Interviewer: How does a nanobody grip a surface where greasy side chains lie among charged ones, beside a proline-rich loop? That is the problem posed by the bacterial UPF0102 protein OP8BY_2147.

The target sequence: MEKDKVGSLPFGRWGEDIAAEYLEKKGFRILDRHFQFHHTEIDLVAHDGQYLVFIEVKTRSSGDFGCPEEAITERKKAHLRRAAEGYLYLNQLNNIDCRFDVISILFSDGQPPAIEHLVNAFE

The starting nanobody: EVQLVESGGGLVQPGRSLTLSCAASGFSDGVVIYGWYRQAPGKQRELVAAILRSSTFYADSVKGRFTISRDNAKNSIYLQMNSLRPEDTALYYCARTELGYRDTTKTYWGQGTQVTVSS

In silico complex, binder last:
């Protein structure tokens, strides 16, 4: 991977690589990354047993004291649902158990990254 | 048990190069990120570079000058430091972060190797 030897990735892309590795170690099978459907996108698509899981990766770069973790907006949820419907349509998948997960990764100054996995974060 | 041993530090003139090495031992069944951190006197520790498999990250202050790499056969992580500047003077630490194991994060630190860049 020529790009890995030459330069660095932005926090967002590096966060997605961390999330993918994390999910694989938990027994998920990554099916797709950066799936796009019209003007919507899903960061990761994976299998967790019989579930087809659509994953949003949130990367935070602050040690913000007292700043609560941002919830996914209703607009973002709608975009994720639309992208998921597109995925099911394009892959001719019907009557499949699906869910939406969120992986949140915190990068603090001088500290190793921290990760949280919110299973079934919304419907 | 995980152990990290850094080597390769020293006193060098500005513009010169050094290679730091981190010999890692121990097995992990978690997500493993190796990183180089540095701490100058009176300053906070900062991430310099990190590697997850072949995916790398660099702090802006070292992009284009430093390269992190991994040799899986030797269980070693390297930091190639080129075009060294006095502001790179610091104690350099190798770190291994295991993410998501049992819903916890565990970080192992080496003891550090000193890099001093001065005329």
């Amino acid at each position: 991977m020529e790009k890995d030897k030459v330069g660095s990735l932005p926090f967002g892309r590096w966060g997605e690589d961390i999330a993918a590795e994390y999910l694989e170690k938990k027994g998920f099978r990554i099916l797709d990354r950066h799936f796009q459907f019209h003007h919507t996108e899903i960061d990761l698509v994976a299998h967790d047993g019989q579930y087809l899981v659509f994953i949003e990766v949130k990367t935070r770069s602050s040690g913000d004291f007292g700043c609560p973790e941002e919830a996914i907006t209703e607009r973002k949820k709608a975009h994720l649902r639309r992208a998921a419907e597109g995925y099911l349509y394009l892959n001719q998948l019907n009557n499949i158990d699906c869910r939406f997960d969120v992986i949140s990764i915190l990068f603090s100054d001088g500290q190793p990254p921290a990760i949280e996995h919110l299973v079934n974060a919304f419907e | 048990e995980v152990q990290l041993v850094e080597s390769g530090g020293g006193l060098v003139q500005p513009g010169r190069s050094l290679t730091l090495s981190c010999a890692a031992s121990g097995f992990s069944d978690g997500v493993v990120i190796y990183g180089w951190y540095r701490q100058a006197p009176g300053k906070q520790r900062e991430l310099v570079a990190a590697i997850l498999r072949s995916s790398t990250f660099y702090a802006d202050s070292v992009k284009g000058r430093f390269t992190i790499s991994r040799d899986n056969a030797k269980n070693s992580i390297y930091l190639q430091m080129n075009s060294l500047r006095p502001e790179d003077t610091a104690l350099y630490y190798c770190a291994r972060t295991e993410l998501g194991y049992r819903d916890t994060t565990k970080t192992y630190w080496g003891q550090g190797t000193q890099v001093t860049v001065s005329s």

Designer: It must cover hydrophobic groups without stranding charges away from water. All structures and outcomes here are computed predictions, untested by experiment. Numbering runs sequentially along each chain, not by an antibody scheme.

Interviewer: Binder A50, in CDR2, rests against target W14. Could A50V tighten the hold?

Designer: No, the predicted hold stays similar, so alanine stays. Valine meets the same tryptophan, apparently gaining nothing from its extra bulk.

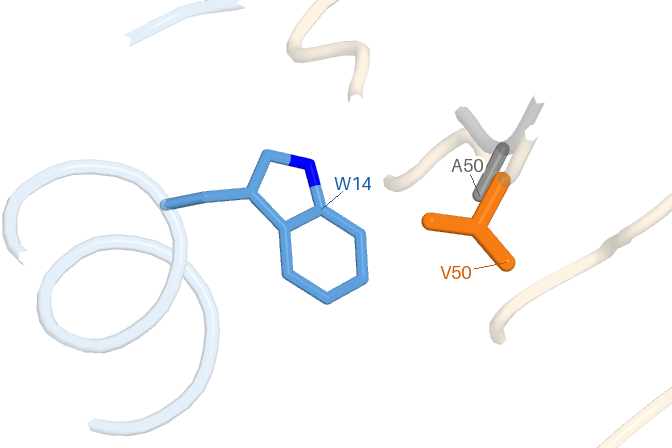
A50V beside target W14, with old side chains gray, new ones orange and target residues blue. Throughout, dashed lines are the polar contacts of just the one model drawn; the text goes by what most predictions agree on, which may be fewer bonds.

Interviewer: In CDR2, F57 touches target F11 and W14. Would the F57N variant bind weaker or stronger?

Designer: Stronger, the prediction says, making it the working design. Asparagine keeps only W14, which binder L52 and S55 now also reach. A smaller residue may let the loop settle around that tryptophan.

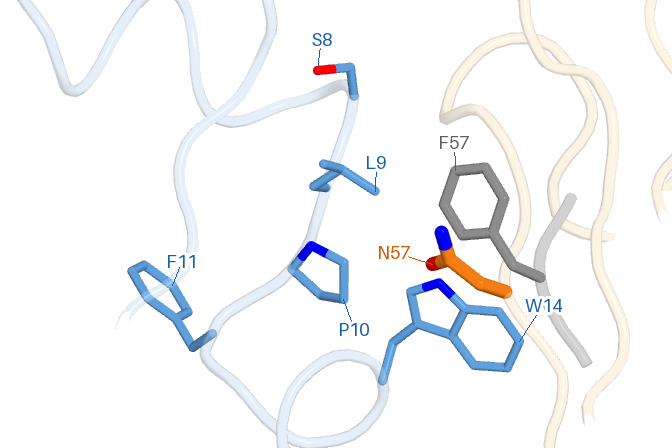
F57N near target F11 and W14.

Interviewer: CDR1's D29 has no steady contact, while CDR3's T97 meets target P112. Is D29E/T97F an upgrade?

Designer: No, a predicted downgrade. Glutamate grazes target K25, and phenylalanine covers P112 and P113. The ring may crowd that loop, though either substitution could be responsible.

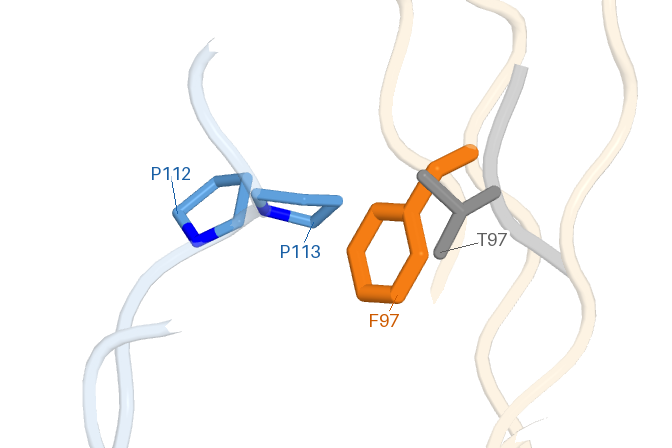
T97F with target P112 and P113.

Interviewer: CDR2's R53 forms a salt bridge with target E21. Could R53L give a tighter hold?

Designer: No, a far looser one is predicted, with no reliable placement of the binder. Leucine probably suits this acidic patch poorly.

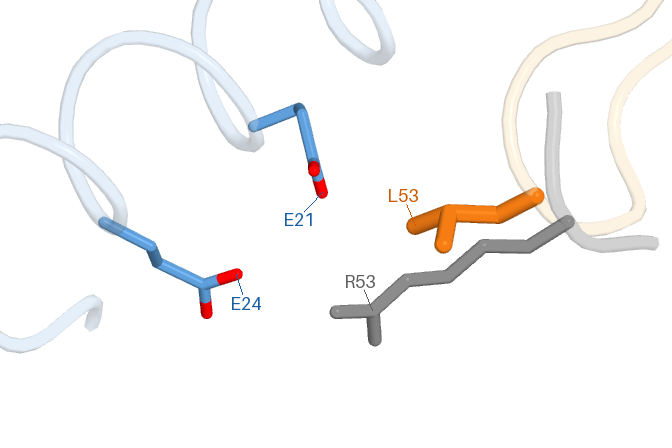
R53L near target E21 and E24.

Interviewer: Binder N57 contacts target W14, and CDR3's Y101 skims target Y22 and K26. Would N57Y/Y101L bind weaker or stronger?

Designer: Probably neither; the prediction is roughly equal, so the pair is set aside. Y57 reaches target F11 and W14, L101 meets K25, and CDR3 gains hydrogen bonds to target Y22 and H117. The substitutions might offset each other.

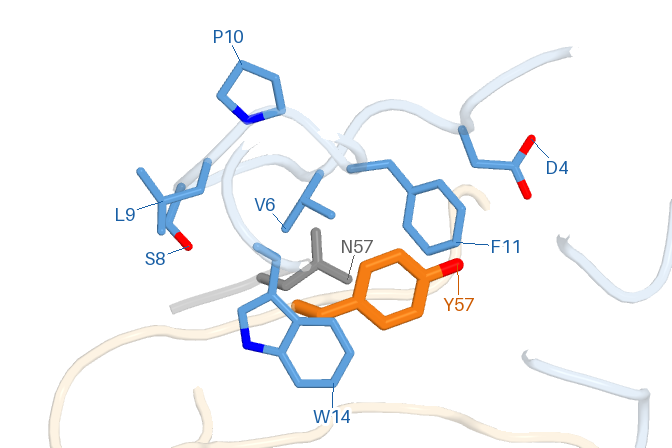
N57Y near target P10, F11 and W14.

Interviewer: With binder D29 still lacking a steady partner and N57 against target W14, is D29F/N57Y an upgrade?

Designer: No, a large predicted downgrade, without a dependable pose. Tyrosine was tolerated in the previous pair, which casts suspicion on D29F without isolating it.

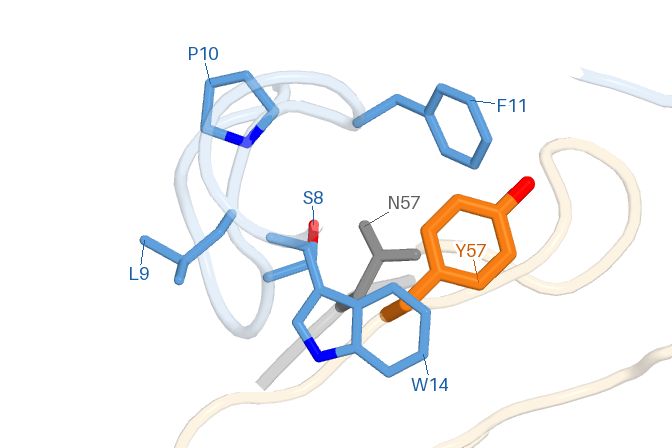
N57Y alongside target S8 through F11, and W14.

Interviewer: CDR2's I51 brushes target W14, and CDR3's L99 brushes target I18 and P113. Could I51V/L99V tighten the grip?

Designer: No, the modelled grip is far looser and the pose uncertain. Such light contacts don't explain that, though shortening both side chains might undermine the loops' shape.

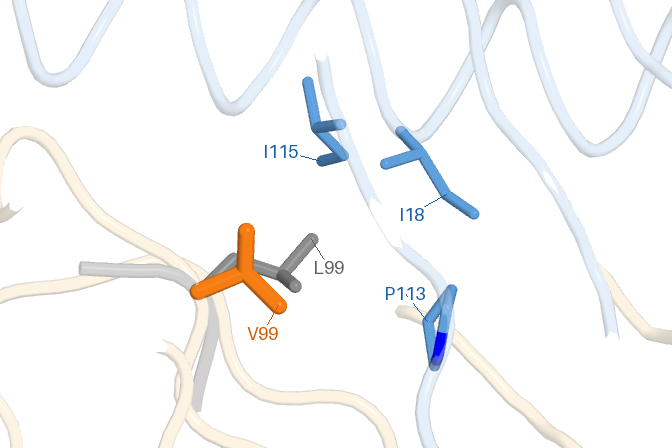
L99V among target I18, P113 and I115.

Interviewer: Binder Y101 lightly touches target Y22 and K26, while T104, also in CDR3, has no lasting contact. Would Y101L/T104V bind weaker or stronger?

Designer: Stronger, by prediction, and both join the working design. Leucine lies against target K25 and K26, plausibly suiting their hydrocarbon stems. Valine finds no steady partner but could contribute indirectly.

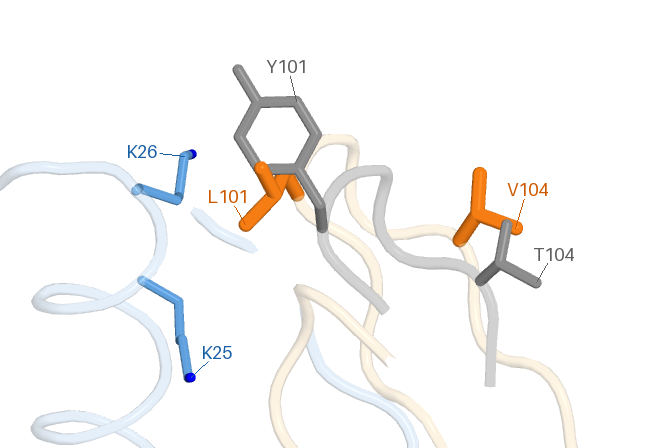
Y101L/T104V with target K25 and K26.

Interviewer: CDR1's V31 nestles against target E21, Y22 and K25. Is V31E an upgrade?

Designer: No, a computed downgrade. Its backbone hydrogen-bonds to K25, but Y22 packing disappears, and binder L99 leaves target I115. Placing a negative charge against E21 probably shifts the binder.

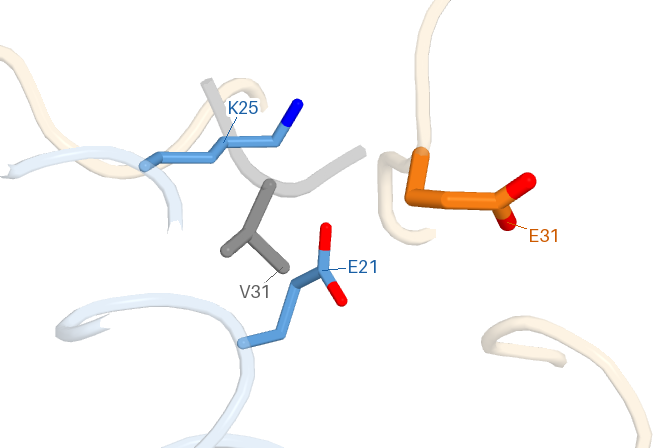
V31E near target E21 and K25, with the old binder overlaid on the new pose.

Interviewer: Binder T97 sits on target P112. Could T97H strengthen the hold?

Designer: No, a looser hold is expected. Histidine meets P113 instead, and binder Y37 loses target Q111 and P112. As with phenylalanine, a ring may be too bulky here.

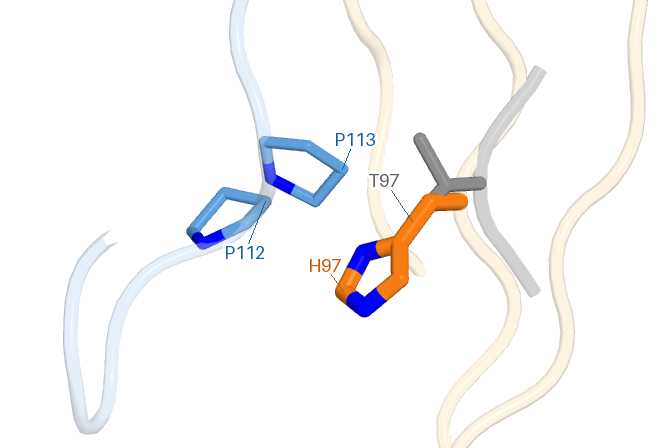
T97H beside target P112 and P113.

Interviewer: CDR1's I33 lies against target W14 and I18. Would I33M bind weaker or stronger?

Designer: Far weaker is the prediction, and no convincing pose emerges. Methionine is also hydrophobic, so isoleucine's compact, branched shape probably matters against this helix.

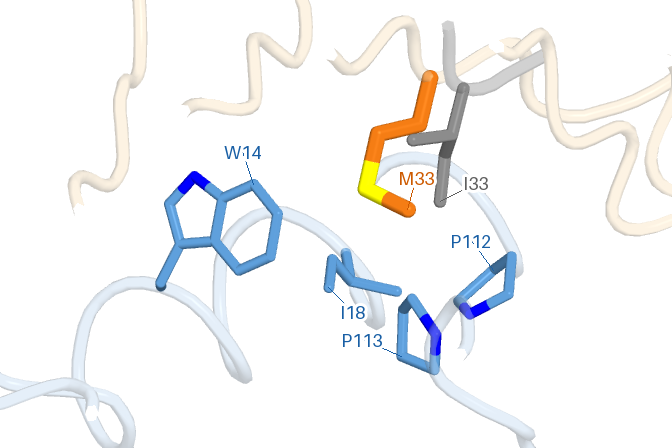
I33M among target W14, I18, P112 and P113.

Interviewer: Binder L99 contacts target I115, and L101 contacts target K25 and K26. Is L99M/L101W an upgrade?

Designer: No, a steep predicted downgrade. Methionine adds target I18 and P113, but tryptophan holds nothing steadily. Losing the lysine packing may be the cost, though the substitutions aren't separated.

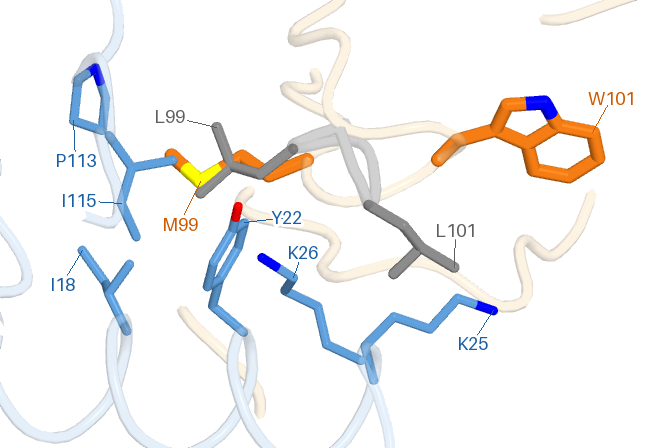
L99M/L101W with target I18, K25, K26, P113 and I115.

Interviewer: Back at binder A50, against target W14, could A50E tighten the hold?

Designer: No, the computed hold is far looser, with no trustworthy placement. A site accepting alanine or valine probably cannot afford a buried charge.

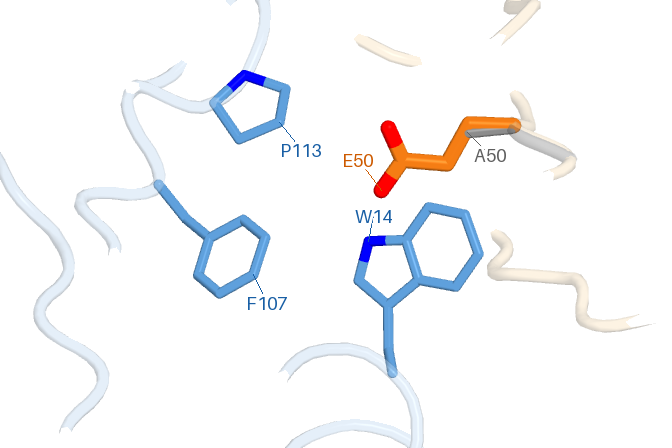
A50E overlaid on the earlier design's pose, near target W14, F107 and P113.

Interviewer: CDR2's T56 grazes target W14, and CDR3's D103 hydrogen-bonds to target Y22 through backbone and side chain. Would T56V/D103T bind weaker or stronger?

Designer: Weaker, the prediction suggests. Valine still grazes W14, but T103 has no stable contact, and binder Y37 and W109 lose target P112. The missing hydrogen bonds are the likeliest cause.

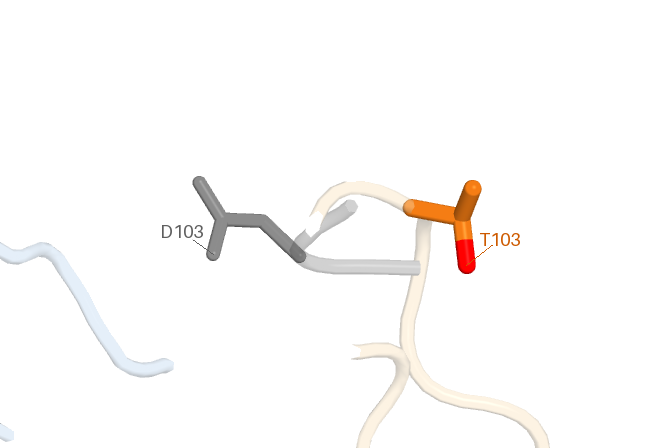
D103T, with the old binder overlaid on the new pose.

Interviewer: Given binder T56 at the edge of target W14 and L99 against target I115, is T56V/L99Y an upgrade?

Designer: No, more of a predicted sidegrade, and it isn't kept. Valine changes little. Tyrosine adds target Y22 and P113, hydrogen-bonding to the proline's backbone, while binder Y37 loses target P112, perhaps cancelling the benefit.

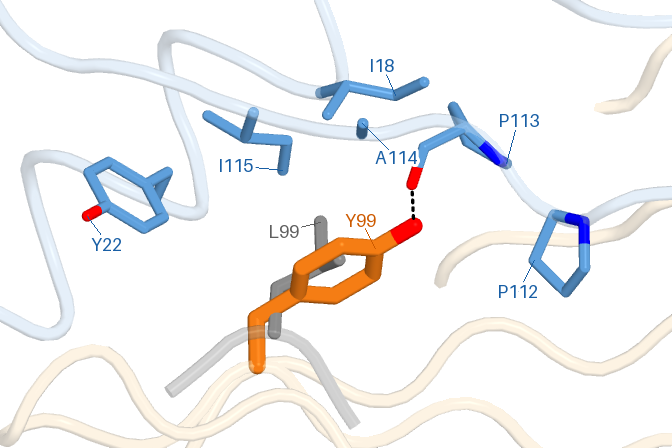
L99Y among target Y22, P113 and I115.

Interviewer: CDR2's L52 spans target W14, D17, I18 and E21, while binder L99 still meets I115. Could L52F/L99F grip more tightly?

Designer: No, the modelled grip stays similar, so both leucines remain. F52 keeps the same partners, and F99 spreads further across helix and strand. However, binder I33 loses target W14 and binder E46 approaches the like-charged target D109, possibly offsetting that.

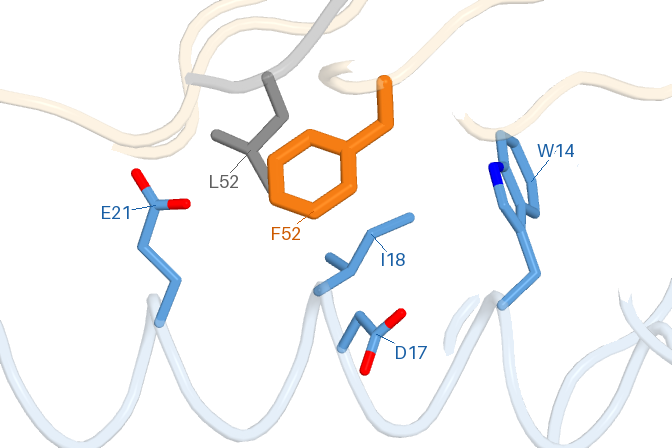
L52F against target W14, D17, I18 and E21.

Interviewer: In CDR3, G100 just reaches target Y22, and T107 rests on target P112. Would G100L/T107S bind weaker or stronger?

Designer: Stronger, as modelled, and this becomes the working design. L100's backbone hydrogen-bonds to Y22, while serine eases off P112. Binder D103 gains packing against target I115 and E116 and a hydrogen bond to H117's backbone. CDR3 may sit better along that strand, outweighing the loss of binder R53's salt bridge, but neither substitution earns sole credit.

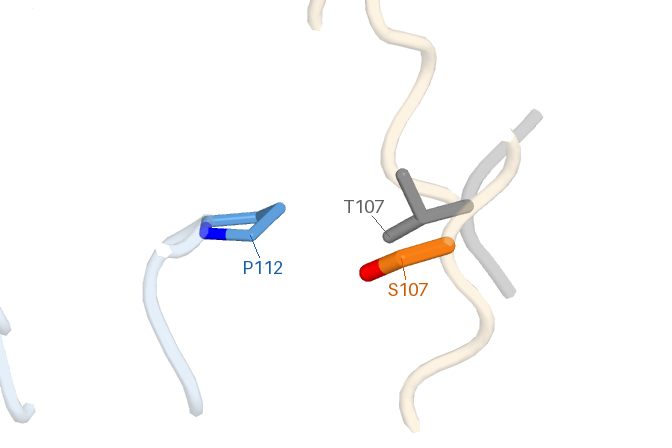
T107S beside target P112.

Interviewer: Binder N57 still leans on target W14. Is N57V an upgrade?

Designer: No, a computed sidegrade, so asparagine stays. Valine adds target P10 and F11, but binder V31 loses target K25 and L52 loses E21, apparently an even trade.

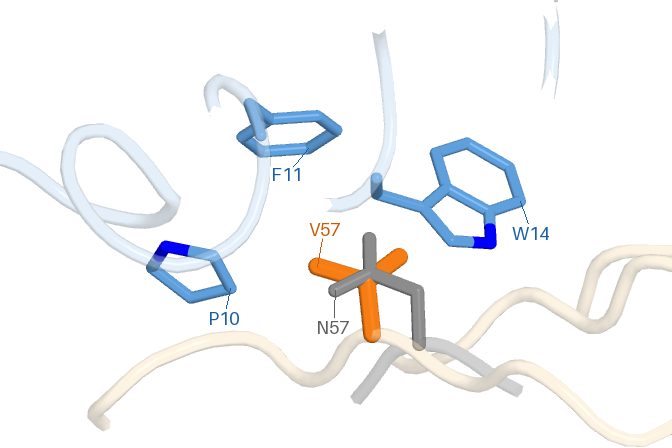
N57V with target P10, F11 and W14.

Interviewer: Which variant ranks best overall?

Designer: The one carrying F57N/G100L/Y101L/T104V/T107S. It is predicted to bind far better than the start, with moderate confidence in its interface.

Its sequence: EVQLVESGGGLVQPGRSLTLSCAASGFSDGVVIYGWYRQAPGKQRELVAAILRSSTNYADSVKGRFTISRDNAKNSIYLQMNSLRPEDTALYYCARTELLLRDVTKSYWGQGTQVTVSS

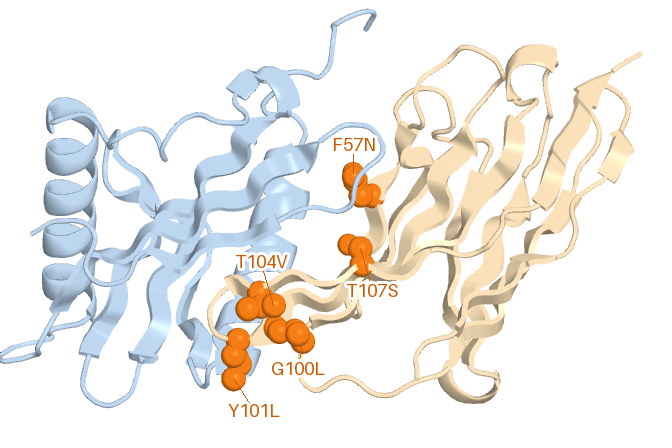
The final complex, with target pale blue, binder pale orange and side chains that differ from the start as orange spheres.

Interviewer: What does this target want from a binder?

Designer: Along the target helix from W14 to Y22, the predictions favor hydrophobic packing from binder V31, I33, A50 and L52, with a modest side chain such as asparagine or valine at 57. Target D17 and E21 suit polar partners, binder S55 and R53.

In CDR3, they favor leucine at 101 against target K26, aspartate at 103 linking target Y22 and H117, and L100 together with S107. Position 99, over target I115, accepts leucine or an aromatic ring. Binder T97 and framework residues Y37, R45 and W109 hold the target loop from G110 to P112.

They disfavor glutamate at binder positions 31 and 50, methionine at 33, leucine at 53 and rings at 97. Valine at 99, tryptophan at 101 and phenylalanine at 29 are suspect from paired substitutions only. Extra contacts at one position often come with losses elsewhere, so the predictions favor side chains that let the whole interface stay seated.